The site on this GntR family DNA-binding transcriptional regulator from Thermocatellispora tengchongensis posed a mixed chemical problem. Its β-strands displayed valines and leucines, which favor burial, close to glutamates, which are costly to take out of water without a polar partner.

Target sequence, possibly a single domain of the protein: MHTELAEALGTPLTGAVEELVSRMPTPAETELLHLPPGTPVVELTRVIHAGERPVEVTLWLFDASRHRFVYEVPID

Starting nanobody (VHH): QVQLQESGGGLVQAGGSLRLSCAASGSVDAHRVWTWYRQAPGKQREWVATMLSSGRTLYASSVEGRFTLSRDNAKNTVYLQMNSLKPEDTAVYYCNLNTFTGQYWGQGTQVTVSS

Co-folded model of the target and the binder:
Amino acid sequence: MHTELAEALGTPLTGAVEELVSRMPTPAETELLHLPPGTPVVELTRVIHAGERPVEVTLWLFDASRHRFVYEVPID
Amino acid sequence: QVQLQESGGGLVQAGGSLRLSCAASGSVDAHRVWTWYRQAPGKQREWVATMLSSGRTLYASSVEGRFTLSRDNAKNTVYLQMNSLKPEDTAVYYCNLNTFTGQYWGQGTQVTVSS
């Protein structure tokens, strides 16, 4: 998918920003995810960009009690 | 179902200011990302600014320092304050909203900056 998007735009994808936010769910989110009382959620937003331009935005909502987020990042 | 309505466009002299609004009707998810794009005649649509769900803002280099995003979550509205306007800012400005239920576009509002 990402390669197809870069080809369609004529510009190579250069990176992504992922933002994670932990918060308490709204009532609608509690119902949607069937959350037990007191269970927080994690919002994950990924913005993929070509240069400075965002070309794809993806949003996820996770039950924080059932997910682990692991990132491997390069260090120069 | 969400519908977006932009407003606040118009004709202004170079150096002037305008404030655009984009109001969403319907039920809007708490997790949302607002983006402004613009398109001048004969040009590709250009990214202007993005507000992440956290409130963090990102700006195209061509507008950084001159344009400011803000929002009113109670009104499901995002604002674009445009200062120090230049003729190059002339375009139709489009509001885009991403949520986990979908992506929504407004119909656009014309901004014309005269020299």
């Amino acid at each position: 998918m990402h390669t197809e998007l870069a080809e369609a735009l004529g510009t190579p994808l250069t990176g992504a920003v992922e933002e994670l936010v932990s918060r308490m769910p709204t009532p609608a989110e509690t119902e949607l995810l069937h959350l037990p009382p007191g269970t927080p959620v994690v919002e994950l937003t990924r913005v993929i960009h070509a240069g400075e331009r965002p070309v794809e935005v993806t949003l996820w909502l996770f039950d924080a009690s059932r997910h682990r987020f692991v990132y491997e990042v390069p260090i120069d | 179902q969400v519908q977006l309505q932009e407003s606040g466009g118009g004709l202004v002299q170079a150096g002037g200011s305008l404030r655009l609004s984009c109001a969403a009707s319907g039920s809007v998810d708490a997790h949302r990302v607002w983006t402004w794009y613009r398109q001048a005649p004969g040009k590709q649509r250009e990214w202007v600014a993005t507000m992440l769900s956290s409130g963090r803002t990102l700006y195209a280099s061509s507008v950084e320092g001159r344009f400011t995003l803000s929002r009113d979550n109670a009104k499901n509205t995002v604002y674009l304050q445009m200062n120090s306007l230049k003729p190059e800012d002339t375009a139709v400005y489009y509001c885009n909203l991403n949520t986990f239920t979908g992506q929504y576009w407004g119909q656009g509002t014309q901004v014309t900056v005269s020299s």

All structures and binding effects described here were calculated, and experiments would be needed to confirm them. Numbering runs sequentially along each chain, and residues belong to the nanobody unless marked as the target's.

In the starting model, H31 in CDR1 lay against target E43, L44 and L59 and hydrogen-bonded to target T45 and the backbone of target W60. V33 in CDR1 and N98 and F100 in CDR3 covered nonpolar residues, while L52, S53 and S54 in CDR2 met target E19 and E43. In the framework, W47 rested on target E52, R53 and P54, and the S61 backbone hydrogen-bonded to target E52.

## Step 1: S53R and F100Y

Together, S53R and F100Y were predicted to diminish binding sharply. S53 had hydrogen-bonded to target E43, and F100 had nestled against target L32 and L61. The variant could not be placed reliably, so a bulky arginine and a hydroxyl among leucines were only possible causes. The starting design remained the current lead.

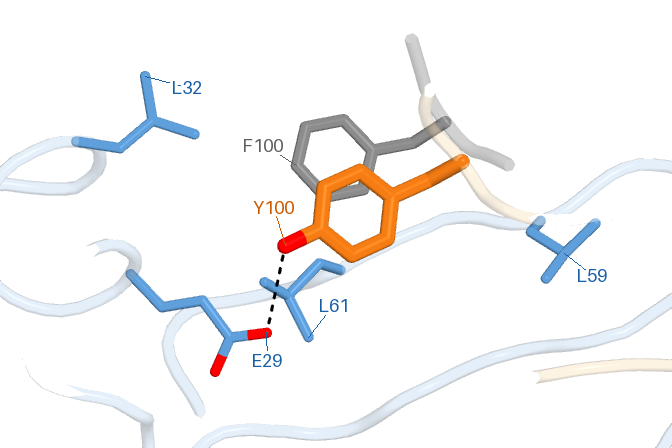
F100Y near target L32, L59 and L61, with the old side chain gray, the new one orange and target residues blue. Dashes in these pictures mark polar contacts in a single prediction; some don't hold up in repeat predictions, and the text doesn't count them.

## Step 2: V33L and S53R

Pairing V33L with S53R also greatly diminished predicted binding, and both were discarded. V33 had covered target V57 and L59, but no dependable model showed the new contacts. Arginine's recurrence cast suspicion on it, despite its charge complementing target E43, although leucine's different shape could also have mattered.

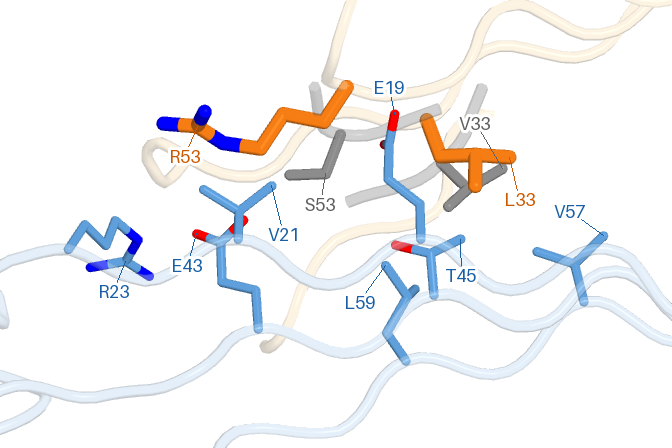
V33L and S53R with target E43, T45, V57 and L59.

## Step 3: D29P and S53P

D29P in CDR1 and S53P were predicted to boost binding, and both entered the current lead. Position 53 exchanged its hydrogen bond to target E43 for packing against target T45, while position 29 had no lasting contact before or after. S54 gained a backbone hydrogen bond to target E19, and H31 lost its bond to target W60. Proline restricts the backbone, so either mutation may have steadied its loop.

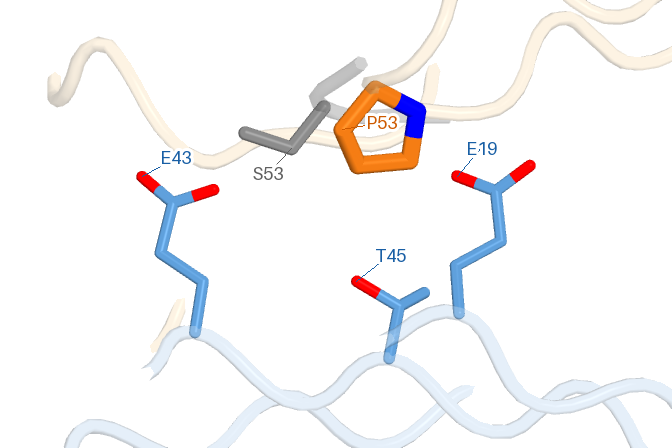
S53P beside target E19, E43 and T45.

## Step 4: V33N and S54N

Predicted binding fell steeply with V33N and S54N, and neither was kept. No trustworthy arrangement of the complex emerged. A polar amide plausibly suited target V57 and L59 less than valine had, and replacing S54 may have disturbed its side-chain and backbone hydrogen bonds to target E19.

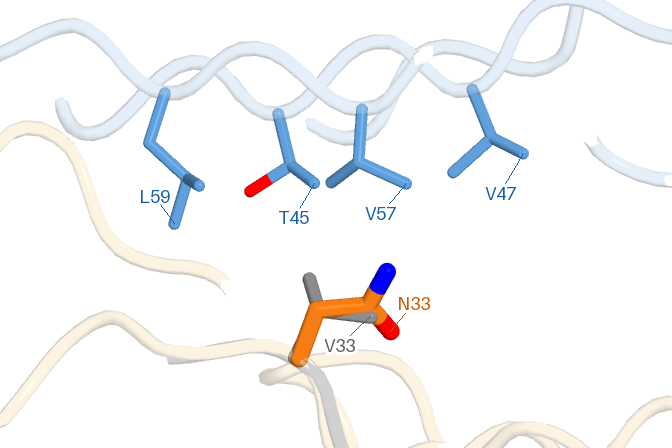
V33N laid onto the earlier design's pose, near target V47, V57 and L59.

## Step 5: P53Y and S54D

P53Y with S54D was predicted to diminish binding severely, leaving the current lead unchanged. The variant's placement was uncertain. Tyrosine may have been too large for proline's place against target T45, and aspartate would have brought negative charge to the position that bonded to target E19.

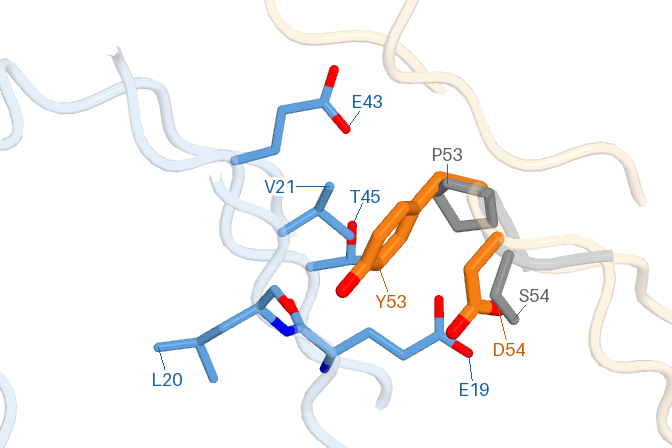
P53Y and S54D laid onto the earlier design's pose, with target E19, E43 and T45.

## Step 6: V33Y, S54G and T99N

The combination of V33Y, S54G and T99N strongly diminished modelled binding and was dropped. The nanobody sat differently, with Y33 hydrogen-bonding to target E43 and contacting target L59 but no longer target V57. G54 lost hold of target E19, and position 99 in CDR3 grazed target E29 instead of target L59. The new hydrogen bond apparently could not offset the losses.

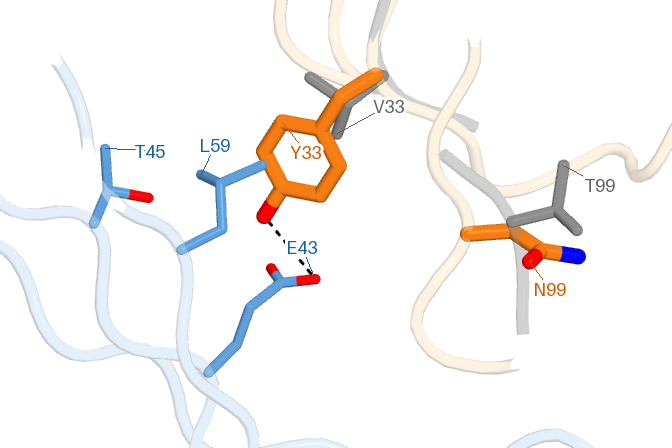
V33Y and T99N with target E43, T45 and L59, the old binder laid onto the new pose.

## Step 7: V33I and R56N

V33I and R56N left predicted binding about the same and were not adopted. I33 still covered target V57 and L59, suggesting that a β-branched hydrocarbon suited this spot, while position 56 in CDR2 lost only faint contacts with target V17 and E19. The nanobody shifted, trading contacts: H31, for example, regained its bond to the target W60 backbone but lost that to target T45.

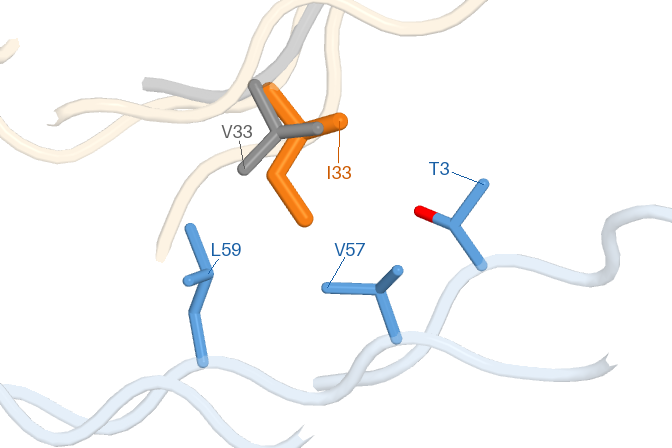
V33I with target T3, V57 and L59, the old binder laid onto the new pose.

## Step 8: L52T and Y59I

Computed binding was essentially unchanged by L52T and Y59I in CDR2, so the current lead stood. T52 stayed against target E19 and added a hydrogen bond to it, position 59 still skimmed target E52, and F100 gained packing with target L59. The added bond may only have repaid the cost of removing water from the hydroxyl.

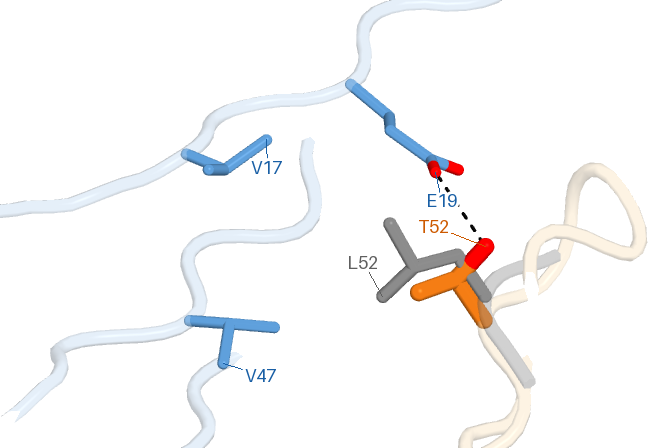
L52T among target V17, E19 and V47.

## Step 9: A30S and F100L

A predicted boost in binding followed A30S and F100L, and both were carried forward. In the current lead, F100 had only brushed target L32 and L59, whereas L100 settled against target L59, W60 and L61. S30 in CDR1 made a new, marginal contact with target E43, and H31 lost its packing against target L44. Flexible leucine probably fitted the strand better than a rigid ring, though its effect was not isolated.

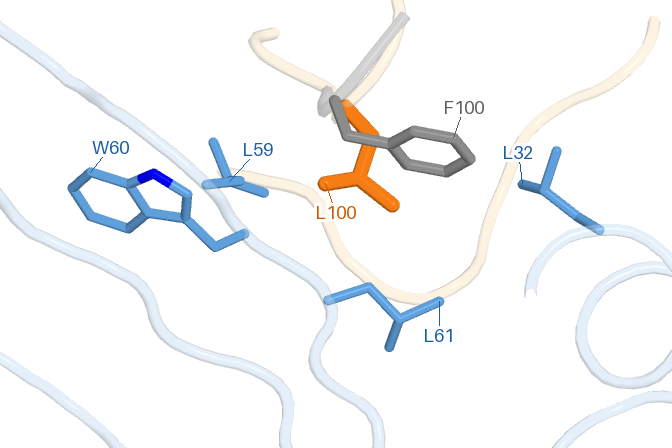
F100L with target L32, L59, W60 and L61.

## Step 10: S54E, R56K and L100I

S54E, R56K and L100I were predicted to diminish binding greatly and were rejected. The new contacts could not be assigned with confidence. Target E19 may have repelled E54, and isoleucine may have fitted target L59, W60 and L61 less well than leucine. R56K preserved the charge at a peripheral position.

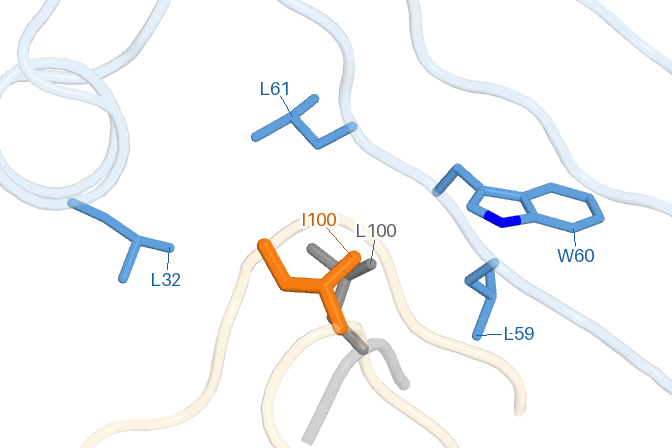
L100I with target L32, L59, W60 and L61.

## Step 11: T50S, S54R and T99Y

With T50S, S54R and T99Y, expected binding fell far below that of the current lead, which was retained. T50 in CDR2 and T99 had only grazed target P54 and L59, respectively, and the variant had no well-defined placement. Although opposite in charge to target E19, a long arginine probably could not reproduce serine's close hydrogen bonds.

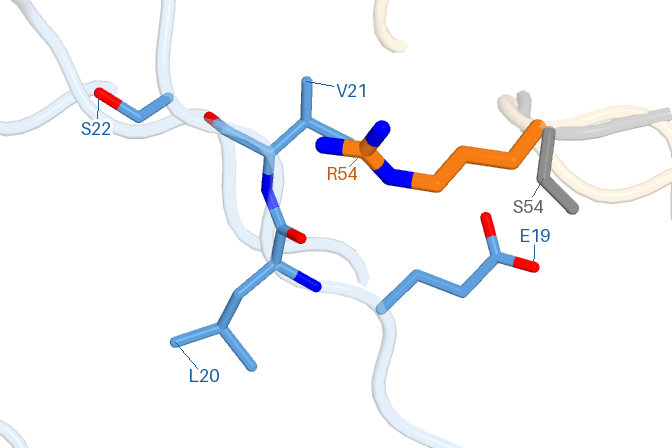
S54R laid onto the earlier design's pose, near target E19, L20 and V21.

## Step 12: V28I, R32H and L58S

V28I and R32H in CDR1, with L58S in CDR2, boosted predicted binding and joined the current lead. Positions 28 and 58 made no persistent target contact in either design, and position 32 stayed in slight contact with target L59. The contacts did not explain the gain.

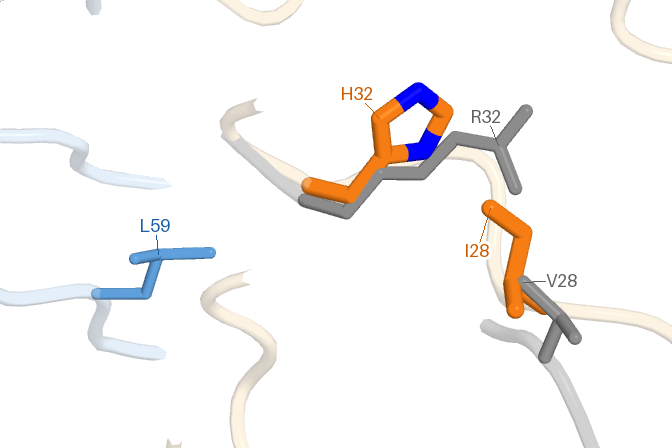
R32H and V28I with target L59.

## Step 13: T50P and L52I

T50P plus L52I was predicted to diminish binding markedly, and the pair was set aside. P50 pressed more closely on target P54, and I52 reached target T45 as well as target E19. However, W47 moved from target E52 and R53 to target V55 and E56, and S61 lost its backbone bond to target E52. Disturbing these framework contacts may have outweighed the added packing.

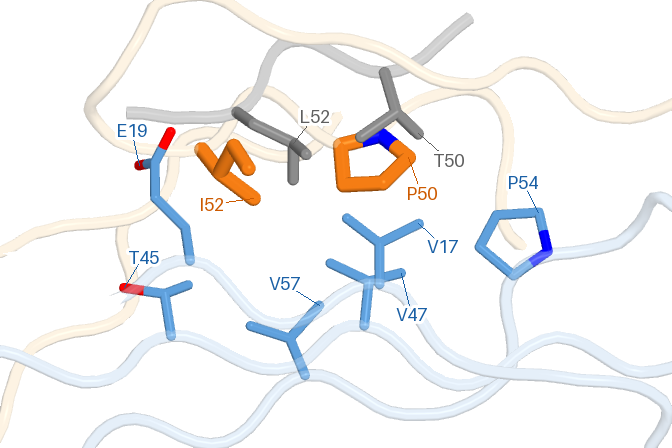
L52I and T50P with target E19, T45 and P54.

## Step 14: Y59R and N98S

Y59R and N98S made little difference to predicted binding and were not retained. R59, like tyrosine, scarcely reached target E52 and formed no salt bridge. S98 only brushed target V57 and L59, suggesting that asparagine's closer packing against target V57 was dispensable.

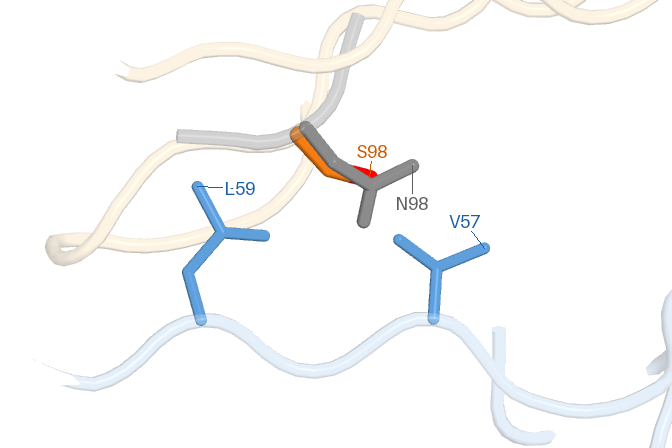
N98S beside target V57 and L59.

## Step 15: P53R, Y59F and L100V

Modelled binding was heavily diminished by P53R, Y59F and L100V, so the current lead held. R53 formed a salt bridge with target E43 but approached the positively charged target R23, and S54 lost its backbone bond to target E19. The shorter V100 kept target L59 but lost target W60 and L61, while F59 remained peripheral. The salt bridge apparently could not compensate.

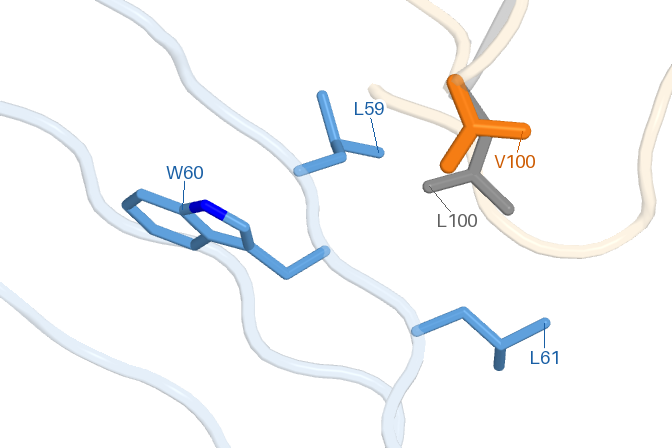
L100V with target L59, W60 and L61.

## Step 16: P53E, R56T and N98Y

P53E, R56T and N98Y were predicted to diminish binding substantially, and none was kept. E53 gave up proline's contact with target T45 and placed negative charge near target E43, a likely penalty even though S30 gained a hydrogen bond to that residue. Y98 still lay against target V57, and T56 lightly touched target E19.

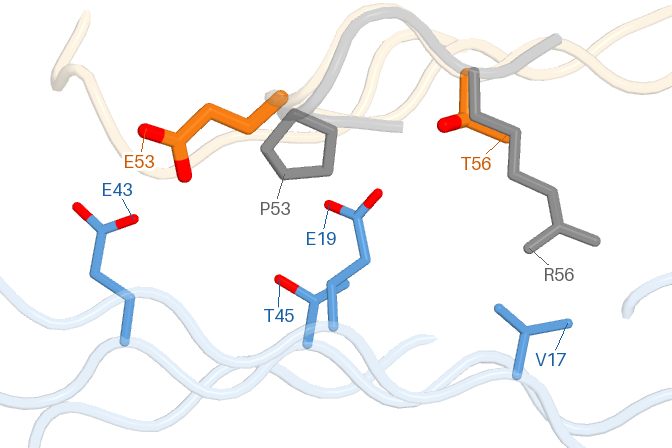
P53E and R56T with target V17, E19, E43 and T45.

## The resulting design

The best design carried V28I, D29P, A30S, R32H, S53P, L58S and F100L. Together these were predicted to boost binding greatly over the start, with moderate confidence in the modelled interface.

Final sequence: QVQLQESGGGLVQAGGSLRLSCAASGSIPSHHVWTWYRQAPGKQREWVATMLPSGRTSYASSVEGRFTLSRDNAKNTVYLQMNSLKPEDTAVYYCNLNTLTGQYWGQGTQVTVSS

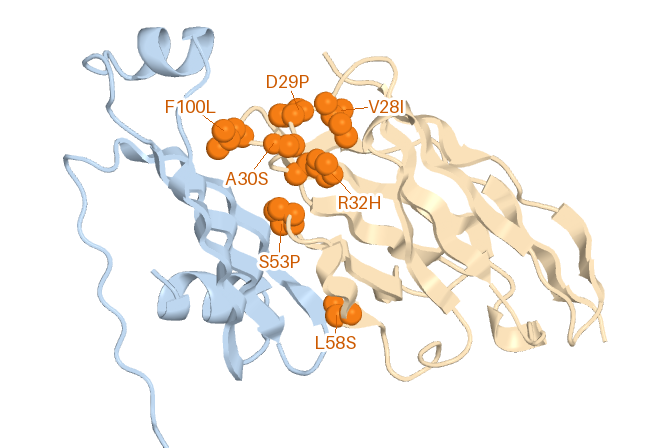
The whole final complex, with the target pale blue, the binder pale orange and side chains that differ from the start as orange spheres.

The predictions favored an interface carried by all three CDRs and the framework. H31 lay against target E43 and L59 and hydrogen-bonded to target T45 and the target L44 backbone, while W47 and S61 held the region around target E52, although none of these three was varied. The nonpolar strand appeared to prefer valine or isoleucine at position 33, against target V57, and leucine at 100, across target L59, W60 and L61. Near the glutamates, the favored side chains were compact: proline at 53 against target T45 and serine at 54 bonded to target E19. Position 52 tolerated leucine or threonine, and 98 asparagine or serine.

Because mutations always came in groups, individual preferences remained inferences. The predictions argued against replacing S54, putting large or charged residues at 53, introducing leucine, asparagine or tyrosine at 33, using tyrosine or β-branched residues at 100, and adding packing at the expense of the framework's hold on target E52.